# Fitting a minibinder to a Clostridium Nudix hydrolase domain

The target was a Nudix hydrolase domain-containing protein from Clostridium, and the sequence used may represent a single domain of it.

Target sequence: MSNIKFCSIIIKDDFNNILISKRKGKKADEHLWYIFERKIKGRETPEKCANRAIKEDLKTIVFDLNQLCDLNVNEEETLRVFTGSLKEKITCGSNITTYKWISKDDLNDYTFANGELEKINAFFDTI

Starting minibinder, 66 residues: MDAREEEILRAFKQRLAALREAGQLSNEGEAADLYWVMKQIASAYLRRGHRRLGRRLVRELRRAAQ

The site combined strands and loops. It took in the target's Asp13, Asp14, Phe15 and Asn17, a loop from Leu86 to Cys92, and a strand from Thr98 to Trp101. All structures and binding changes described here were computed for each variant, not measured. Each variant was made from the current lead, initially the starting design, and compared with it.

## The helices around target Phe15

The first variant, S43N/L46F, altered the binder's second helix. Ser43 had only grazed target Asp14 and Phe15, while Leu46 had rested against both. After these mutations, the binder was predicted to bind far more loosely. It could not be placed reliably on the target. Two larger side chains may have crowded this loop, but there were no dependable contacts to confirm that.

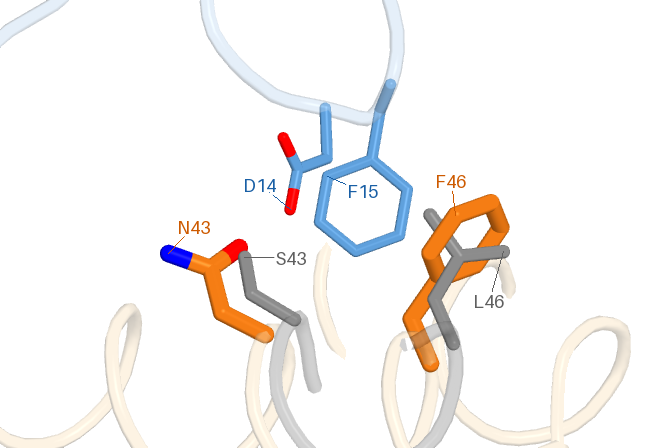
S43N/L46F beside target Asp14 and Phe15, with old side chains in gray, new ones in orange and target residues in blue. In every panel, a dashed line is a polar contact in that particular model; the description keeps to bonds found in a majority of the models.

R55E/V58L changed two residues of the binder's third helix, both of which had lain against target Phe15. The predicted outcome was a less stable complex. Glu55 and Leu58 both still met the ring, so the contacts did not reveal whether the charge reversal or the altered shape was responsible.

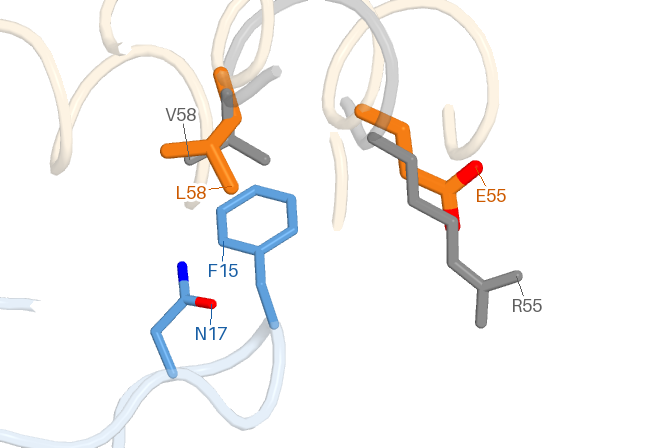
R55E/V58L beside target Phe15 and Asn17.

R55E/V58M replaced the same two neighbors of target Phe15, this time with methionine at position 58. Predicted affinity rose, and the variant became the current lead. Both new residues again touched Phe15. Since the previous variant also carried Glu55, methionine accounted for the difference between the two, perhaps because its flexible, unbranched chain fitted the ring better than leucine did. The effect of R55E itself remained unknown.

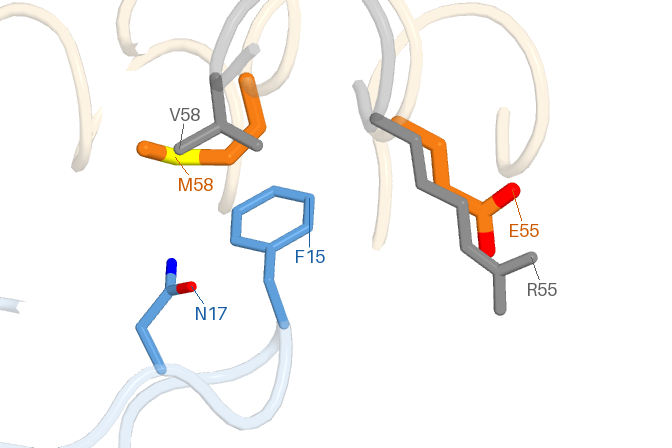
R55E/V58M with target Phe15 and Asn17.

## The binder's loop and the adjoining helical face

E28V/G54A was built on that lead. In the binder's loop, Glu28 had touched and hydrogen-bonded to target Thr98; in the third helix, Gly54 had scarcely reached target Phe15. With these mutations, binding was expected to loosen. Ala54 now met Phe15, and binder Asn27 gained a hydrogen bond to the backbone of target Trp101. Val28 stayed against Thr98 but had no polar group to bond with it, a loss that may have outweighed the gains.

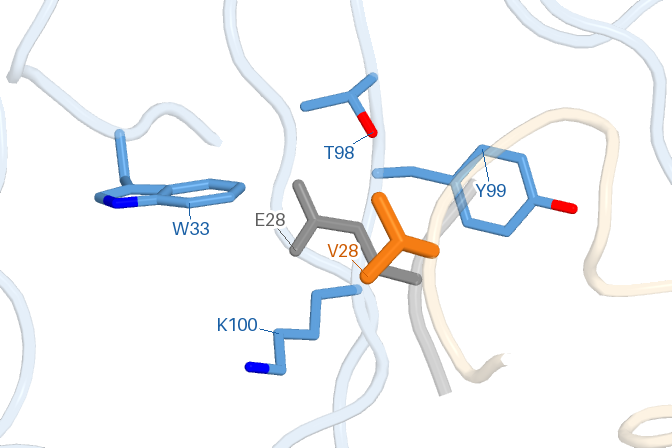
E28V among target Trp33, Thr98, Tyr99 and Lys100.

N27E/G29R changed the flanking loop positions. Asn27 had leaned on target Lys100, and Gly29 had bonded backbone to backbone with target Tyr99. The result was a greatly destabilized complex in the prediction. Glu27 formed a salt bridge with Lys100 and Arg29 reached target Cys92, but position 29 lost its bonds to Tyr99, and binder Glu28 left target Thr98. Glycine may have allowed a close backbone approach that arginine could not.

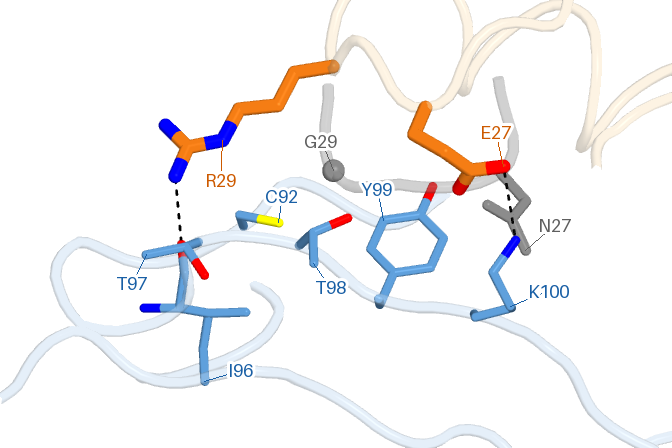
N27E/G29R near target Cys92, Thr98, Tyr99 and Lys100, with the old binder superimposed on the new pose.

W36Y/L46N returned to the second helix. Trp36 had spread across target Leu86, Lys87, Glu88 and Trp101, while Leu46 had covered target Asp14 and Phe15. Computed affinity fell sharply. Tyr36 only brushed Glu88 and Trp101, and Asn46 retained Phe15 alone. Both mutations removed nonpolar surface, which probably left the helix less well seated.

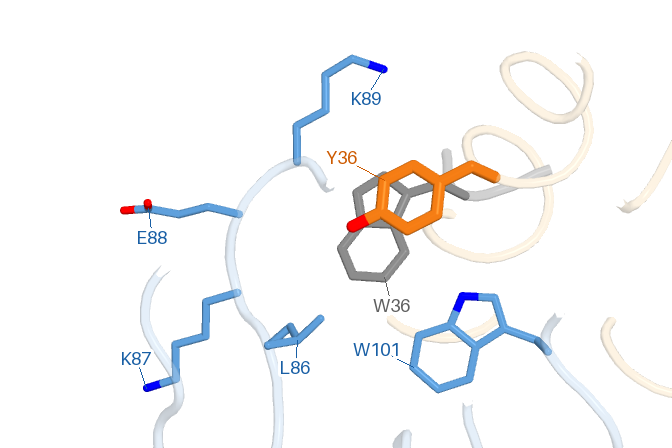
W36Y beside target Leu86 through Lys89 and Trp101.

N27A/K39L replaced the asparagine next to target Lys100 and a second-helix lysine that had paired with target Asp13 while lying along target Trp101. Afterward, the binder was expected to hold much more weakly. Ala27 made only glancing contacts, Leu39 found no lasting partner, and binder Glu28 shifted from target Thr98 to Lys100. Leucine could offer Asp13 neither a charge nor a hydrogen bond, a plausible part of the cost.

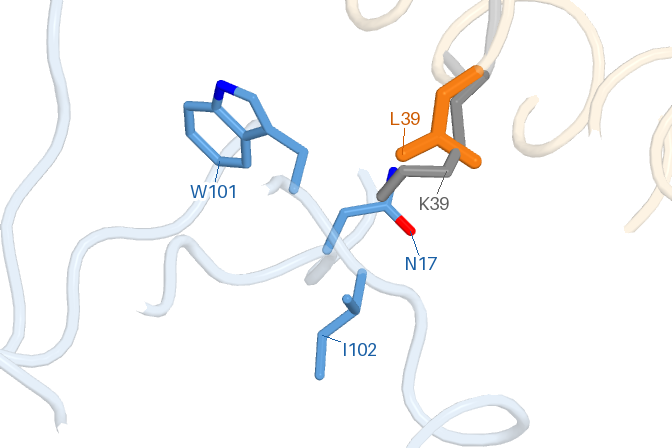
K39L near target Asn17, Trp101 and Ile102, with the old binder superimposed on the new pose.

N27E/M58S altered the binder's contacts with target Lys100 and Phe15, respectively. The modelled complex was destabilized. Glu27 made a salt bridge with Lys100 and hydrogen bonds to target Tyr99 and Trp101. Binder Glu28 also engaged Tyr99, but Gly29 lost its bonds there. Ser58 still touched Phe15 and bonded to target Asn17. The new polar contacts apparently did not repay the rearranged loop, the smaller side chain at Phe15, or both.

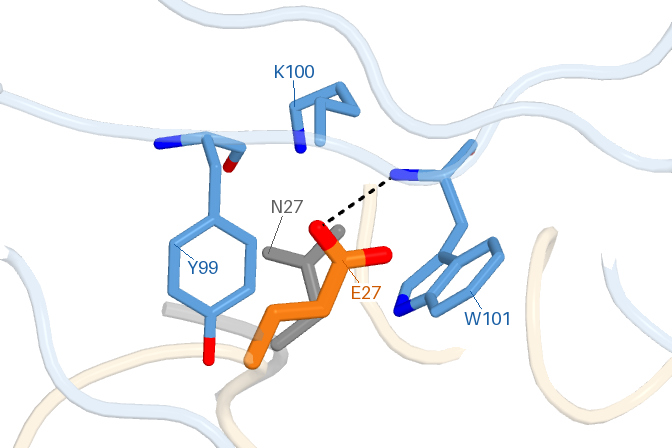
N27E beside target Tyr99, Lys100 and Trp101, with the old binder superimposed on the new pose.

A31P/M58V changed an alanine early in the second helix, which had no consistent target partner, and the methionine against target Phe15. Predicted affinity dropped steeply. Val58 kept the ring contact, the Pro31 backbone bonded to target Lys89, and binder Asn27 engaged target Trp101. However, the binder lost hydrogen bonds from Glu28 to target Thr98 and from Gly29 to target Tyr99, along with its Asp33 salt bridge to Lys89. Proline's rigidity may have shifted the junction of loop and helix.

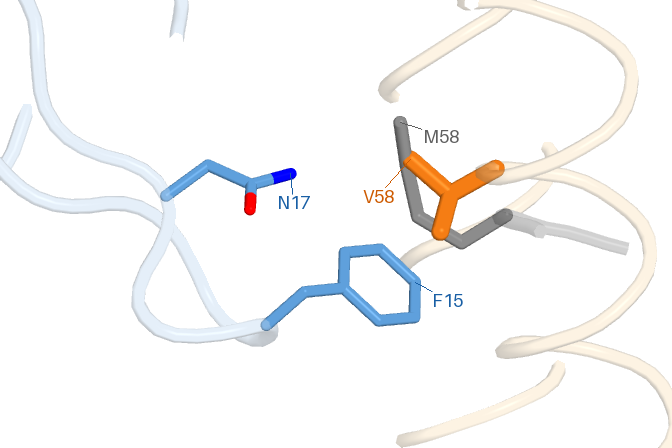
M58V beside target Phe15 and Asn17.

N27S/E55Q shortened the loop residue touching target Lys100 and neutralized the glutamate touching target Phe15. After this pair, much looser binding was predicted. Gln55 stayed on Phe15, whereas Ser27 only skimmed the target strand. Binder Arg62 settled against target Ser103, but Glu28 and Ser43 lost their hydrogen bonds to target Thr98 and Asp14. Such scattered changes suggested a shift in the binder's seating that could not be assigned to either mutation.

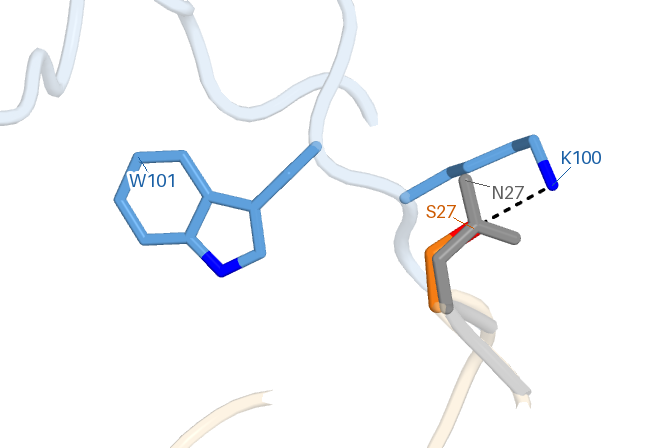
N27S beside target Lys100 and Trp101.

## The target's strand and aspartate pair

In E28D/S43H, both original residues had made hydrogen bonds, Glu28 to target Thr98 and Ser43 to target Asp14. The computed outcome was a far less stable complex. His43 kept the Asp14 bond and also touched target Asp13 and Phe15. Asp28 had no persistent contact, however, and binder Asn27 and Gly29 lost their holds on target Lys100 and Tyr99. Aspartate preserved the charge but may have been too short; histidine's bulk could also have displaced the binder.

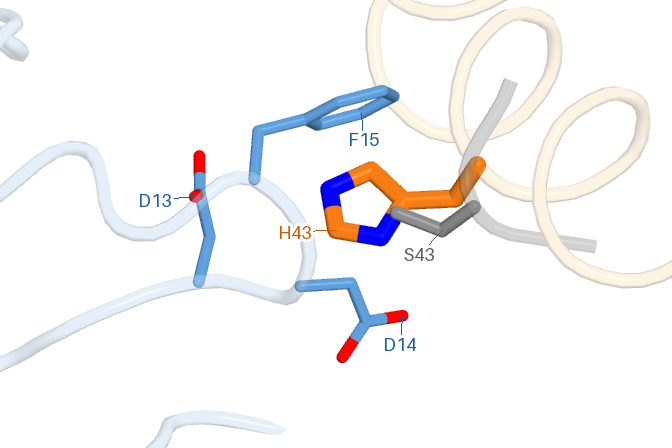
S43H beside target Asp13, Asp14 and Phe15.

E28Q/A42K removed the charge from the binder residue bonded to target Thr98 and put lysine where Ala42, in the second helix, had sat against target Phe15. Expected affinity fell a long way. No trustworthy bound arrangement emerged, so the cause remained uncertain. A long, charged side chain may have fitted poorly beside the ring, or the loop may have needed its acid.

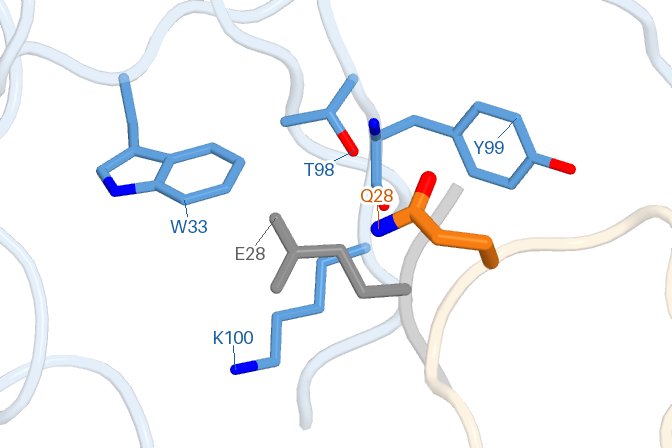
E28Q near target Trp33, Thr98, Tyr99 and Lys100, with the variant superimposed on the earlier design's pose.

E28W/K39M exchanged two charged residues for hydrophobic ones. Glu28 had bonded to target Thr98, and Lys39 had engaged target Asp13 and Trp101. After the exchange, the binder was predicted to bind far more weakly. Its position was again unresolved, although the removal of polar partners for both Thr98 and Asp13 offered a reasonable explanation.

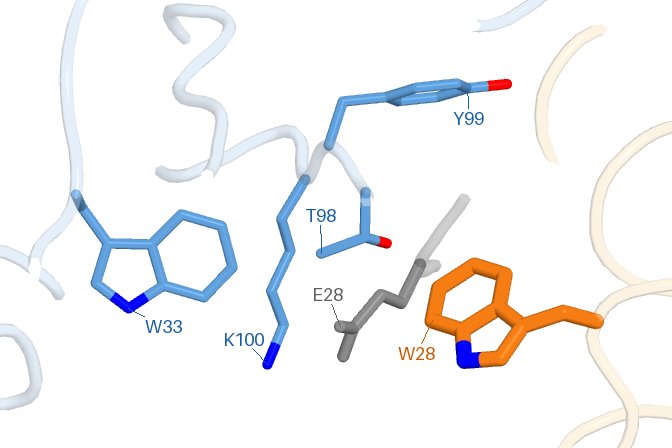
E28W near target Trp33, Thr98, Tyr99 and Lys100, with the variant superimposed on the earlier design's pose.

S43A/R62M replaced the serine bonded to target Asp14 and a third-helix arginine that had a hydrogen bond to target Ser103 and a salt bridge to target Asp106. The pair strongly destabilized the modelled complex. Ala43 hardly reached the target, Met62 lay against target Asn17 and Ile102, and binder Glu28 lost its bond to target Thr98. Nonpolar contact seemed a poor substitute for the polar links.

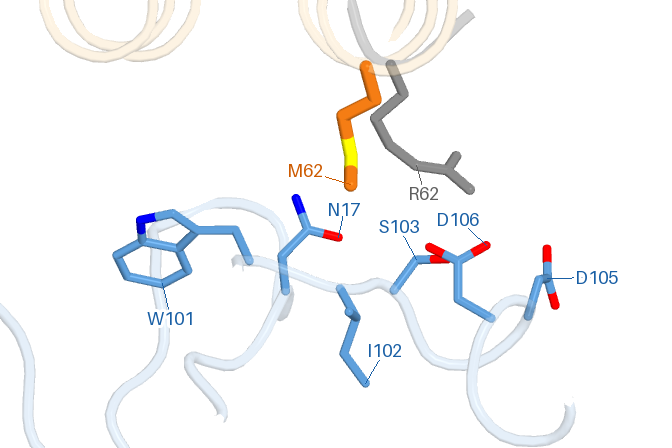
R62M among target Asn17, Ile102, Ser103 and Asp106.

K39Q/G54A changed the lysine that had met target Asp13 and Trp101, together with the glycine at the fringe of target Phe15. Predicted affinity rose, and both mutations joined R55E/V58M in the current lead. Gln39 hydrogen-bonded to Asp13 and stayed against Trp101, Ala54 reached Phe15, and binder Asn27 gained bonds to the Trp101 backbone. Glutamine probably preserved the useful combination of length and a polar tip, while alanine added packing. G54A had also appeared in the rejected E28V/G54A, so it did not guarantee a gain.

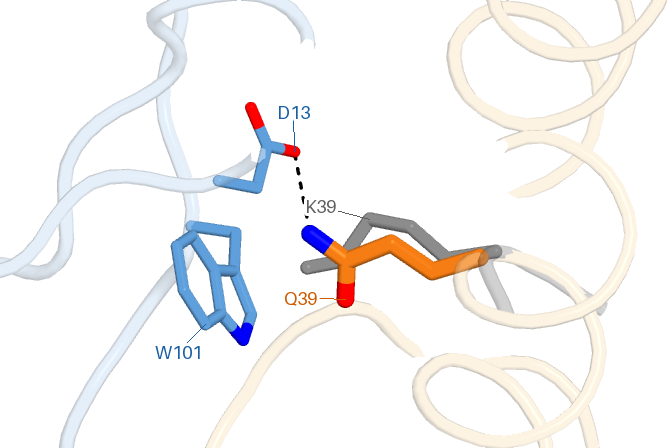
K39Q beside target Asp13 and Trp101.

## The second helix along target Lys89 and Asp14

V37D/R52E placed acids in the second and third helices of the new lead, at positions that had made no sustained target contact. After these mutations, tighter binding was predicted, and this variant became the current lead. Asp37 formed a salt bridge with target Lys89, while Glu52 remained without a partner. The new bridge was the simplest explanation, although an indirect effect of the charge reversal at position 52 could not be excluded.

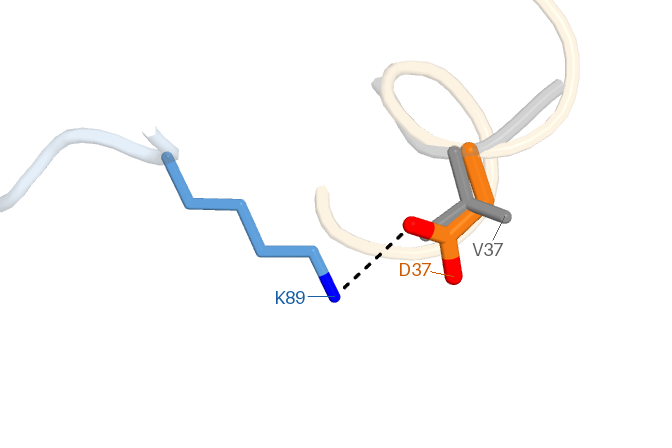
V37D beside target Lys89.

Q39V/R47Y altered the binder's partners for two target aspartates. Gln39 had bonded to Asp13 while touching target Trp101, and Arg47 had formed a salt bridge with Asp14. The predicted outcome was a much less stable complex. Tyr47 touched and hydrogen-bonded to Asp14, but Val39 merely grazed Asp13 and target Phe15. Binder Ser43 and Leu46 lost their packing against Asp14, and Glu28 lost its salt bridge to target Lys100. Valine probably lacked the necessary reach and polarity, and tyrosine could not replace arginine's charge.

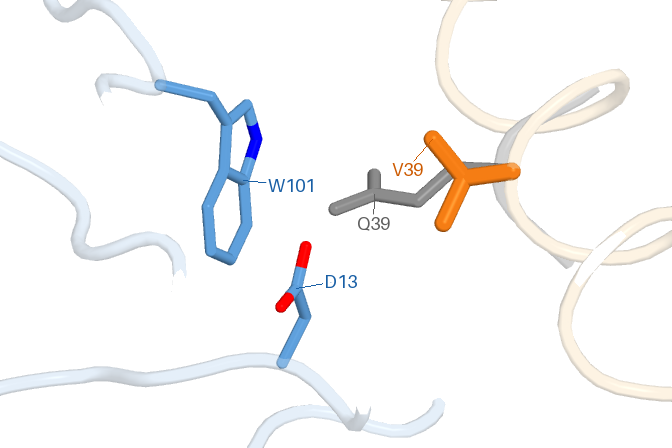
Q39V beside target Asp13 and Trp101.

## The whole interface

The best design overall carried V37D/K39Q/R52E/G54A/E55 with Met58, that is, the three retained pairs R55E/V58M, K39Q/G54A and V37D/R52E. It was predicted to bind far better than the starting design, and its interface was modelled with confidence.

Final sequence: MDAREEEILRAFKQRLAALREAGQLSNEGEAADLYWDMQQIASAYLRRGHRELAERLMRELRRAAQ

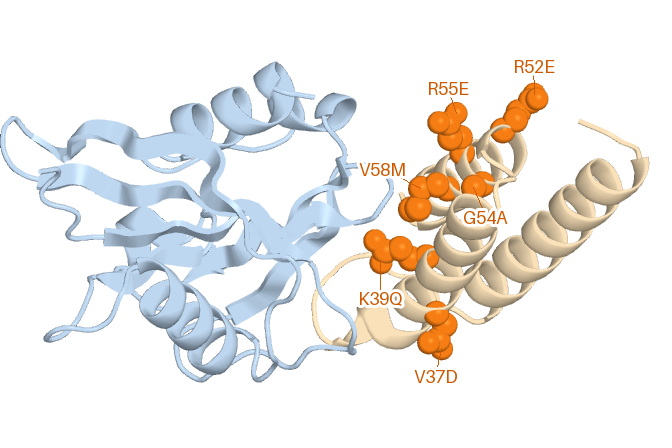
The final complex, with the target in pale blue, the binder in pale orange and side chains that differ from the start as orange spheres.

Along the target's Thr98 to Trp101 strand, the predictions favored a binder loop of Asn27, Glu28 and Gly29. This supplied an amide for the Trp101 backbone, an acid long enough to reach Thr98 and Lys100, and a glycine whose backbone paired with Tyr99. Every variant that altered this loop lost predicted affinity, although each carried two mutations.

In the second helix, they favored broad aromatic surfaces, with Tyr35 against target Trp101 and Trp36 spanning that ring and the target's Leu86 to Lys89 loop. The target's charges were best met by an acid at binder position 37 for Lys89, a long hydrogen-bond donor such as Gln39 for Asp13, and a small Ser43 with a positive Arg47 for Asp14. Target Phe15 was enclosed by binder Ala42, Leu46, Ala54, Glu55 and Met58, with methionine preferred to leucine at 58, while binder Arg62 met target Ser103.

The predictions argued against nonpolar residues at binder position 39, added bulk at 29, 42 or 43, proline at 31, and a smaller ring at 36, subject to the same caution about paired mutations. More generally, they favored adding contacts while keeping the binder loop's hydrogen bonds to the target strand intact.